Reading a nanobody interface, one substitution at a time

Two methionines stand out in the strands of this site: long, flexible, oily side chains set among polar neighbours. What should a binder place against them, and what should it offer the polar groups around them? The target is an MSCRAMM family protein from Latilactobacillus curvatus, and the sequence here may be one domain of it. The binder is a nanobody, whose CDR loops do most of the work of recognition.

Structures and outcomes alike are computed, not measured: a model predicts each interface and judges from it how binding should change. Whether any of these designs really binds is unknown.

Target sequence: MNIDEDIHFNYQQQAGNIEVNVMDSDTQAKLAGVKMAIASVKTPSQKRTTTTDADGVAHWSDLAVGQYKLTVEEMLPNYVVNGLSEQLMNVNNGETAQLMLTARRQTGAFQIHSTSESGRMIPNVSYQVDALDGSPQRTVQTNEAGVAALTGLNEAVYG

Starting nanobody, the first baseline: QVQLVETGGGLVQAGGSLRLSCAASGRTFSIFLMAWFRQAPGTEREFVALINWKGNTNYADSVKGRFVISRDNDKNMAYLQMNSLKSEDTAIYYCGADLNYAFNYNGYNYDMDYWGQGTQVTVSS

This is the structural model for those sequences.
């Protein structure tokens, strides 16, 4: 009997993988740069963190069989996860557990800096901001530091 | 916004076959997990089958080997081929779609993002 081969084979069969695909639910764009973590429910302080790649994929390999908690650690700016940002996943021997996680953009915010030709900040200047997508025109006013902020906007090109 | 419409239900004799179709409206069909559930009178809705965006499937034990779920992303359709039908398969069948899901998780969430209206399947002896 070849005990070394039996032992080696059994250890290799006691692991699996997790693969998470992250996508914009409105545009179907693959979302790279989303920071995600898994931890076994038995050892929740031992996180394994990965960031989605250019294909919007986060992958963890050689995981012990068992139940894991998946967490979105850091989503892209101006995105929110559709549904739950934490998931329980079971890793079975020799399998890849898979999740499609979707997110959508929230309205963005940006700042307008009003400066003179000499570079000085100009406070209390009103600007009219037009969205190129046909959203209603907005008016903002610079504060005492020459800065105006817009919030609650759809993602759009503004002029 | 997605609307799901089931068709293909009807009356069939035990041992027979029926194919259900689920037509989905909307541009994101290819990324949904699609599933079939059923509900008999006086019972809670129960899971039947699912198919994820990669084409991987899972089935309730009561239908394994008799039912086959499939999808056609070009036509925005999901299908349930039901073979060797039994009287206990009599139910209203619902198509469901879900954007956030985990394949291989042992529990199924009955809160699909979208549900169809249902189609009646009646299996006579």
């Amino acid at each position: 009997m070849n005990i070394d081969e039996d032992i080696h084979f059994n250890y290799q069969q006691q692991a699996g993988n997790i693969e998470v695909n992250v996508m914009d639910s409105d545009t179907q764009a693959k979302l790279a740069g989303v920071k995600m973590a898994i931890a076994s429910v038995k050892t929740p302080s031992q996180k394994r963190t990965t960031t989605t790649d250019a294909d919007g994929v986060a992958h963890w390999s050689d995981l012990a069989v068992g139940q894991y908690k998946l967490t979105v650690e850091e989503m892209l700016p101006n995105y929110v996860v559709n549904g739950l940002s934490e998931q329980l996943m079971n890793v079975n021997n020799g399998e890849t557990a898979q999740l499609m996680l979707t997110a959508r953009r929230q309205t963005g915010a940006f700042q307008i800096h009003s400066t003179s030709e000499s570079g000085r900040m100009i406070p209390n200047v009103s600007y009219q901001v037009d969205a190129l997508d046909g959203s209603p025109q907005r008016t903002v006013q610079t504060n005492e530091a020459g800065v105006a902020a817009l919030t609650g906007l759809n993602e759009a090109v503004y002029g | 916004q997605v609307q799901l419409v089931e068709t293909g239900g009807g009356l069939v004799q035990a041992g027979g076959s029926l194919r259900l179709s689920c037509a989905a409206s909307g541009r994101t069909f290819s990324i949904f997990l699609m599933a079939w559930f059923r509900q008999a009178p006086g019972t809670e809705r129960e899971f039947v089958a699912l198919i994820n965006w990669k084409g991987n499937t899972n089935y309730a034990d009561s239908v394994k080997g008799r039912f086959v779920i499939s999808r056609d992303n070009d036509k925005n359709m999901a299908y349930l081929q039901m073979n060797s039908l039994k009287s206990e398969d009599t139910a209203i069948y619902y198509c469901g779609a879900d954007l956030n899901y985990a394949f291989n998780y042992n529990g199924y969430n009955y809160d699909m993002d979208y549900w169809g209206q249902g189609t009646q399947v009646t299996v006579s002896s």

Numbering runs sequentially along each chain. The methionines are the target's M23 and M100. Around them lie strand residues such as Q98, T102 and R104, and loop residues such as S25, Q28 and N82. Each variant below is compared with the baseline, the best design so far.

What happens with W53Y, which swaps one aromatic side chain in CDR2 for a smaller one carrying a hydroxyl?

Result: W53Y comes out behind in the prediction, and the baseline stays. The model finds no reliable placement for either design on the target, so there are no contacts to explain the drop. Tyrosine's smaller ring may matter, but nothing here shows it.

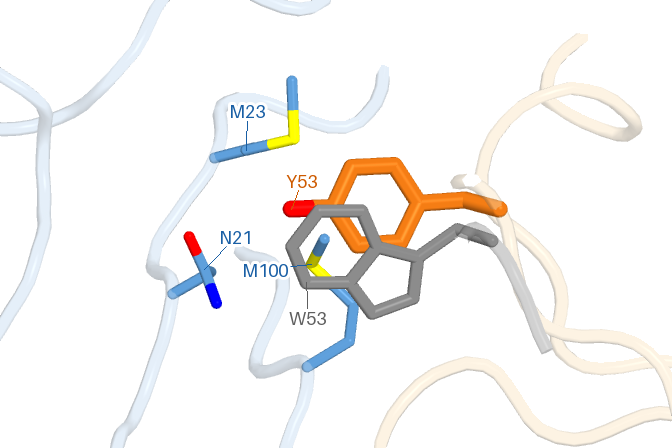
Close-up of W53Y with target residues N21, M23 and M100, the old side chain in gray, the new one in orange and the target in blue. Each close-up shows one of several predicted models, with close polar atoms joined by dashes; a bond that most other predictions lack is treated as absent in the text.

Y101F removes only a hydroxyl from a tyrosine in CDR3. Does the binder notice?

Result: Y101F is less likely to bind, by the model, and the baseline is unchanged. Again neither design has a dependable placement, so the role of the hydroxyl, if it has one, stays open.

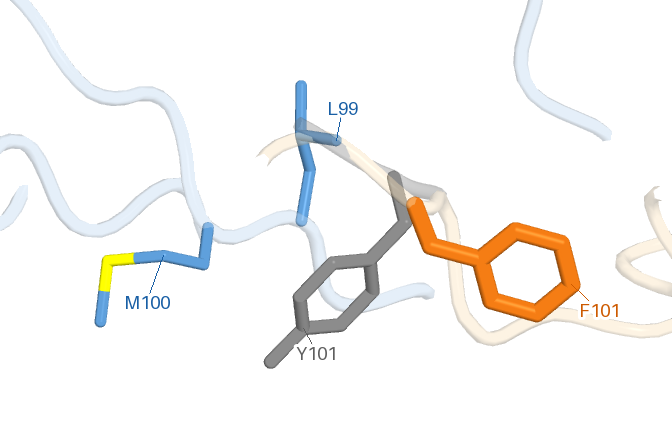
Close-up of Y101F with target residues L99 and M100.

Now three substitutions together: I31V+L99M+F103T. The first trims an oily side chain in CDR1; the others, both in CDR3, exchange leucine for methionine and phenylalanine for the smaller, partly polar threonine. What is the combined effect?

Result: the variant is predicted to be neutral, and the baseline stays. With no trustworthy interface before or after, the contacts cannot say whether the three do nothing or offset one another.

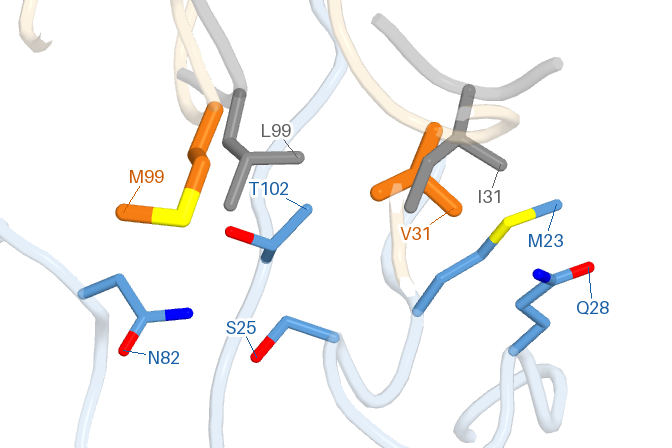
Close-up of I31V and L99M with target residues M23, S25, Q28, N82 and T102.

N52I puts a branched, oily side chain in CDR2 where a polar asparagine was. Does the exchange pay?

Result: N52I comes out ahead in the prediction and becomes the new baseline. I52 makes only light contact with the target's Q98, too little to account for the gain. The reason remains unclear, but the model now offers a placement whose contacts can be read.

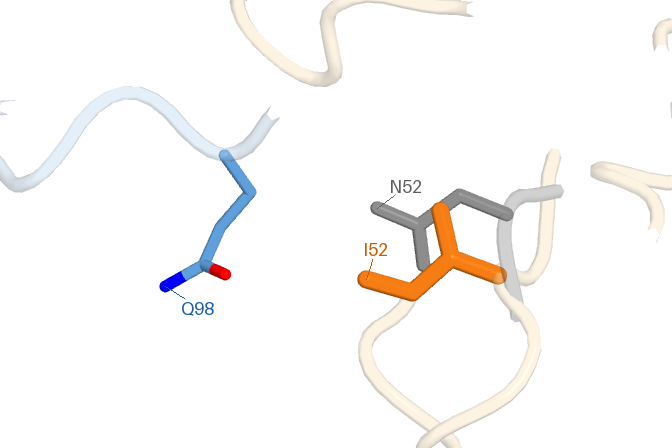
Close-up of N52I with target residue Q98.

S30N+I31R+Y108F changes two neighbours in CDR1 and one tyrosine in CDR3. How does this set fare?

Result: predicted affinity is far lower, and the baseline with I52 stays. In that baseline, S30 hydrogen-bonds to the target's Q28, I31 rests against M23 and Q28, and Y108 has no lasting contact. The variant has no dependable placement, so those contacts can no longer be counted on. A charged arginine probably suits the oily M23 less well than isoleucine does, though three changes made together cannot be told apart.

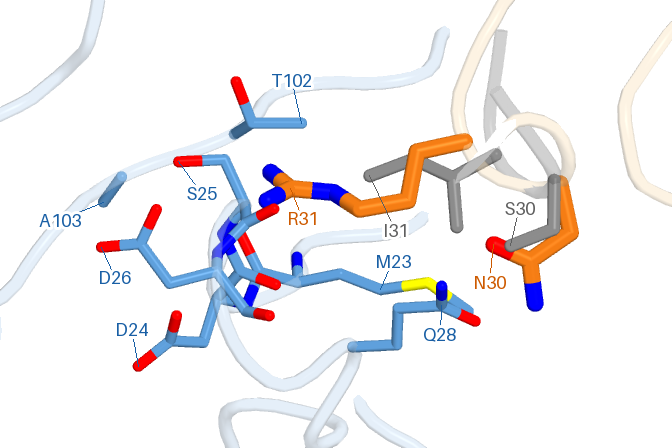
Close-up of I31R and S30N, laid onto the earlier design's pose, with target residues M23, D24, S25, D26, Q28, T102 and A103.

G55D+L99M+F103T adds an acid in CDR2 and brings methionine and threonine to CDR3. What does the model make of it with I52 in place?

Result: the variant is far more likely to bind, by the model, and becomes the new baseline. The whole binder shifts. L99 had leaned on the target's S25 and T102; M99 instead sits against N82, and its backbone hydrogen-bonds to T102. Position 103 keeps its backbone pairing with Q98, while T103 adds a hydrogen bond to Q98 and contact with M100. R27 gains a hydrogen bond to N82, despite lying near the like-charged R104, and F32 now meets S25. In exchange, W53 loses N21 and K54 loses its salt bridge with E19. Threonine, small and both oily and polar, plausibly suits this mixed spot. D55 has no steady contact, and no single substitution can claim the gain.

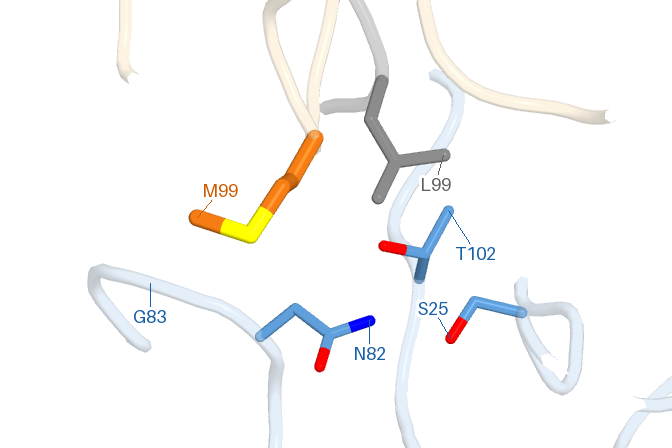
Close-up of L99M with target residues S25, N82, G83 and T102.

T103F returns phenylalanine to that CDR3 position, leaving D55 and M99 in place. Does it matter?

Result: T103F is predicted to be strongly deleterious, and the baseline keeps T103. The threonine's pairing with Q98 and its contact with the target's M100 are no longer reliably predicted. A likely reason is bulk: the large ring may not fit the shifted arrangement, even though phenylalanine was accommodated in the earlier one.

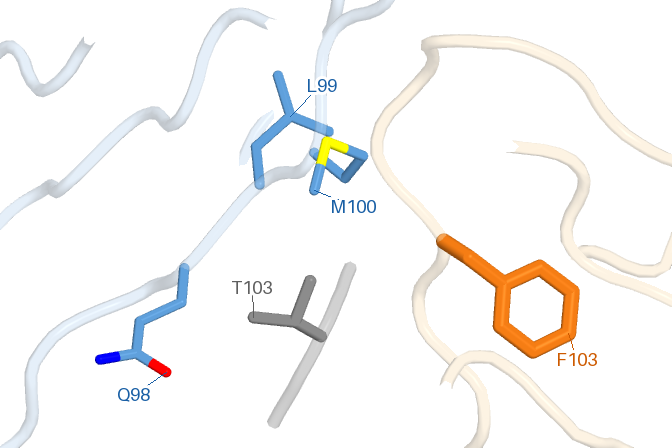
Close-up of T103F, laid onto the earlier design's pose, with target residues Q98, L99 and M100.

I31V shortens the CDR1 isoleucine by one carbon. What does so small a trim do on its own?

Result: predicted affinity is higher, and V31 joins the baseline. I31 touched the target's M23, S25, Q28 and T102; V31 keeps the first three and trades T102 for M100. W53 also gains contact with Q28. The smaller side chain, still oily, plausibly settles better beside the two methionines.

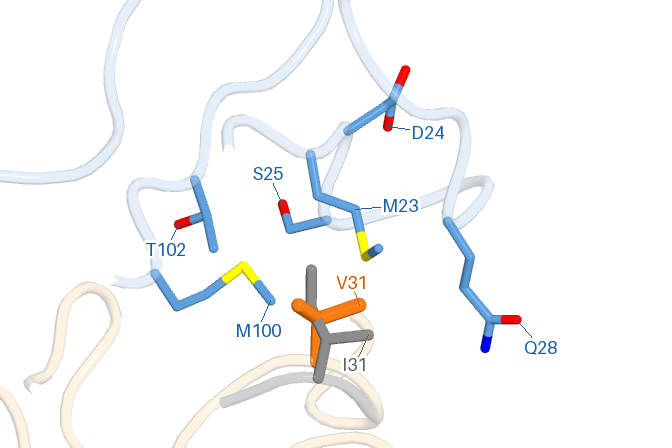
Close-up of I31V with target residues M23, D24, S25, Q28, M100 and T102.

T103S keeps the hydroxyl and removes one methyl group. Is the hydroxyl enough?

Result: T103S comes out far behind in the prediction, and T103 stays. In the baseline, T103 pairs with Q98 through its backbone and rests against M100. Losing the methyl probably weakens the contact with that oily methionine, though so large a fall is more than the contacts alone explain.

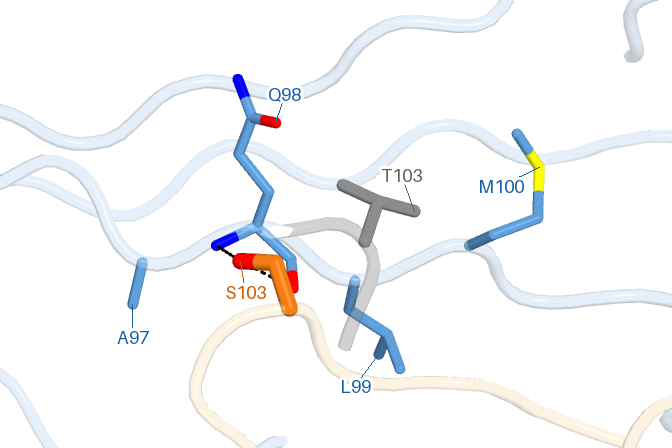
Close-up of T103S with target residues A97, Q98, L99 and M100.

R27N replaces a long, positive side chain in CDR1 with a short, neutral one. Is removing the charge near the target's R104 a help or a loss?

Result: R27N is far less likely to bind, by the model, and R27 stays. The arginine hydrogen-bonds to N82, and asparagine is probably too short to keep that bond. Relief from the like charge of R104 does not make up for it in the prediction.

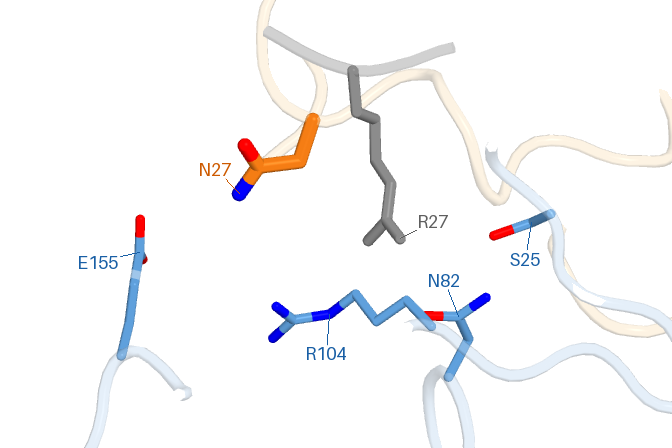
Close-up of R27N, laid onto the earlier design's pose, with target residues S25, N82, R104 and E155.

V31L+T103D+N104R enlarges an oily CDR1 side chain and puts two charges into CDR3. What follows?

Result: the variant is predicted to be strongly deleterious, and the baseline holds. V31 lies against M23, S25, Q28 and M100, and T103 against M100. N104's side chain hydrogen-bonds to the backbone of T96 and Q98. An acid at 103 likely sits poorly beside the oily M100, but the damage cannot be divided among the three.

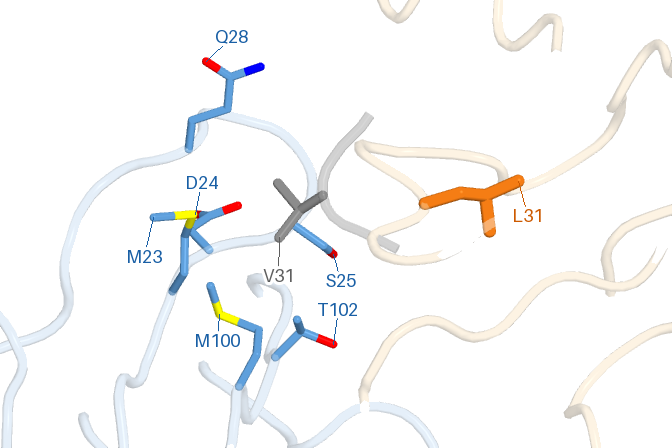
Close-up of V31L, laid onto the earlier design's pose, with target residues M23, D24, S25, Q28, M100 and T102.

T28V+S30H+N100L alters two CDR1 positions and swaps a polar CDR3 side chain for an oily one. Which way does the prediction move?

Result: predicted affinity falls far below the baseline, which is kept. T28 only grazes S25 and D26, while S30 hydrogen-bonds to Q28. N100 does more: its side chain bonds to the backbone of N82 and T102 and to the side chain of T102, and it also touches L101. Leucine cannot form such hydrogen bonds, a probable part of the loss, though the other two changes may share it.

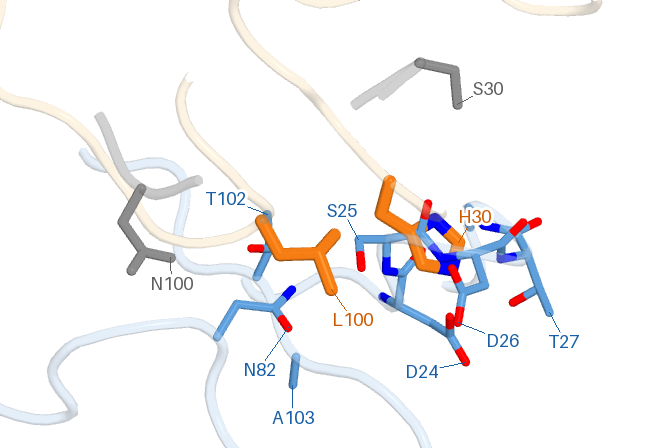
Close-up of N100L and S30H, laid onto the earlier design's pose, with target residues D24, S25, D26, T27, Q28, N82, T102 and A103.

F32L keeps an oily side chain in CDR1 but gives up the aromatic ring. Is oiliness sufficient?

Result: F32L comes out far behind in the prediction, so F32 stays. The phenylalanine lies against the target's S25 and T102. Leucine lacks its broad, flat ring and probably covers them less well.

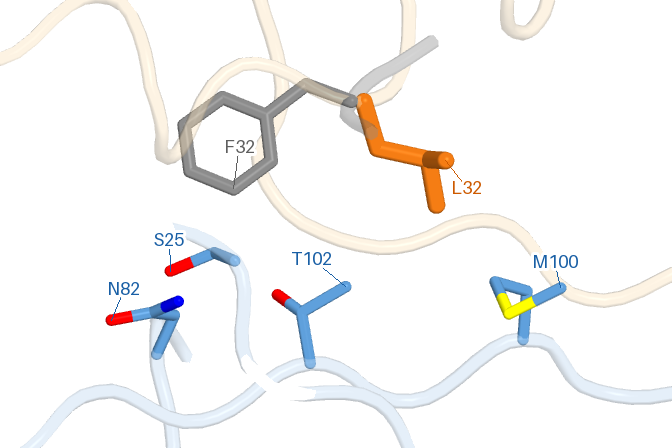
Close-up of F32L with target residues S25, N82, M100 and T102.

N100F+A102N+T103N rewrites three nearby positions in CDR3. Can the loop absorb it?

Result: the variant is far less likely to bind, by the model, and the baseline remains. N100's hydrogen bonds to N82 and T102 are at stake, as are T103's contacts with Q98 and M100; A102 only brushes Q98 and L99. Phenylalanine's side chain cannot replace the asparagine's hydrogen bonds, which may contribute, but the three effects are not separable.

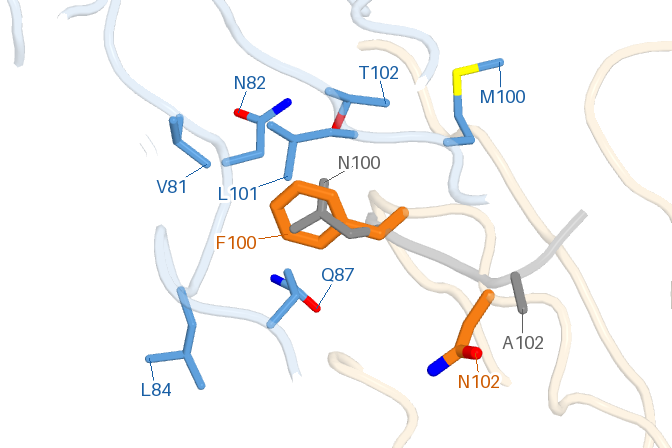
Close-up of N100F and A102N, laid onto the earlier design's pose, with target residues V81, N82, L84, Q87, M100, L101 and T102.

W53I+M99T+A102W removes one tryptophan from CDR2 and places another in CDR3, with a shorter, more polar residue at 99. How does the exchange come out?

Result: it is predicted to be strongly deleterious, and the baseline stands. W53 spans M23, Q28 and M100, while M99 rests on N82 and bonds to T102 through its backbone. Isoleucine offers less surface than tryptophan for the two methionines, a plausible factor among three joined changes.

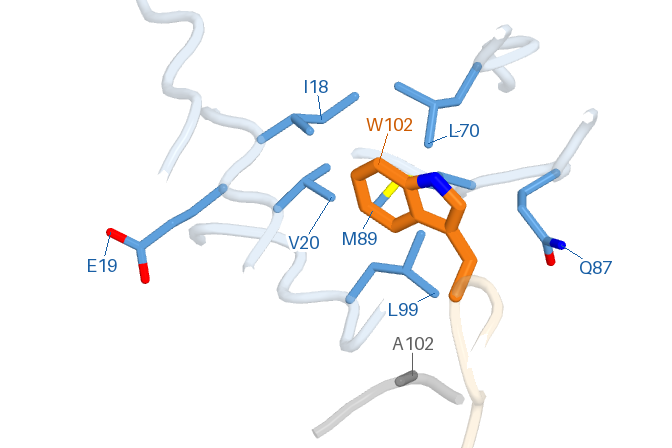
Close-up of A102W, laid onto the earlier design's pose, with target residues I18, E19, V20, L70, Q87, M89 and L99.

The best design overall is therefore the baseline set by I31V. It differs from the start by I31V, N52I, G55D, L99M and F103T, and is predicted far more likely to bind than the starting nanobody.

Final nanobody: QVQLVETGGGLVQAGGSLRLSCAASGRTFSVFLMAWFRQAPGTEREFVALIIWKDNTNYADSVKGRFVISRDNDKNMAYLQMNSLKSEDTAIYYCGADMNYATNYNGYNYDMDYWGQGTQVTVSS

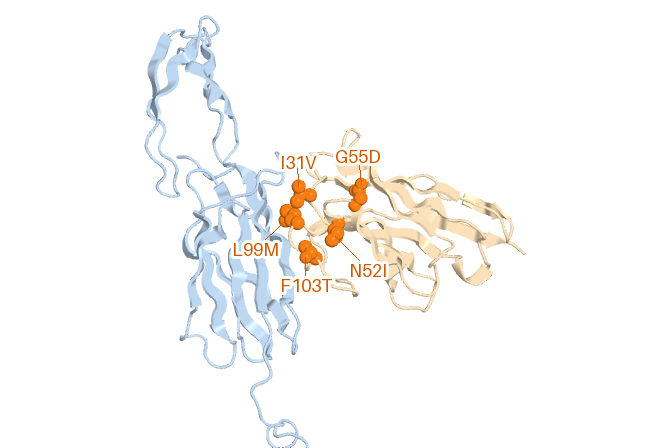
The whole final complex, with the target in pale blue, the binder in pale orange and the side chains that differ from the start as orange spheres.

What does this target want from a binder? The predictions favor a compact, oily side chain at 31 beside M23 and M100, with valine ahead of isoleucine, and a broad aromatic at 53 over the same methionines. They favor threonine at 103, where phenylalanine and serine each fail alone, and phenylalanine at 32 against S25 and T102. Arginine at 27 earns its place through N82, despite R104 nearby.

Polar side chains matter too: asparagine at 100 for N82 and T102, asparagine at 104 for the backbone of T96 and Q98, and serine at 30 for Q28. These were changed only in groups, so their individual weight is less certain. Y101 pairs with M100 through its backbone and also rests against it. M99 meets N82 and T102, but its own share of the gain is unknown, as is that of D55. I52 helps for reasons the contacts do not show.

What to avoid, on this evidence, is charge beside the methionines, oily replacements for the asparagine at 100, and bulk at 103. The first two rest on grouped changes and are best held as working guesses.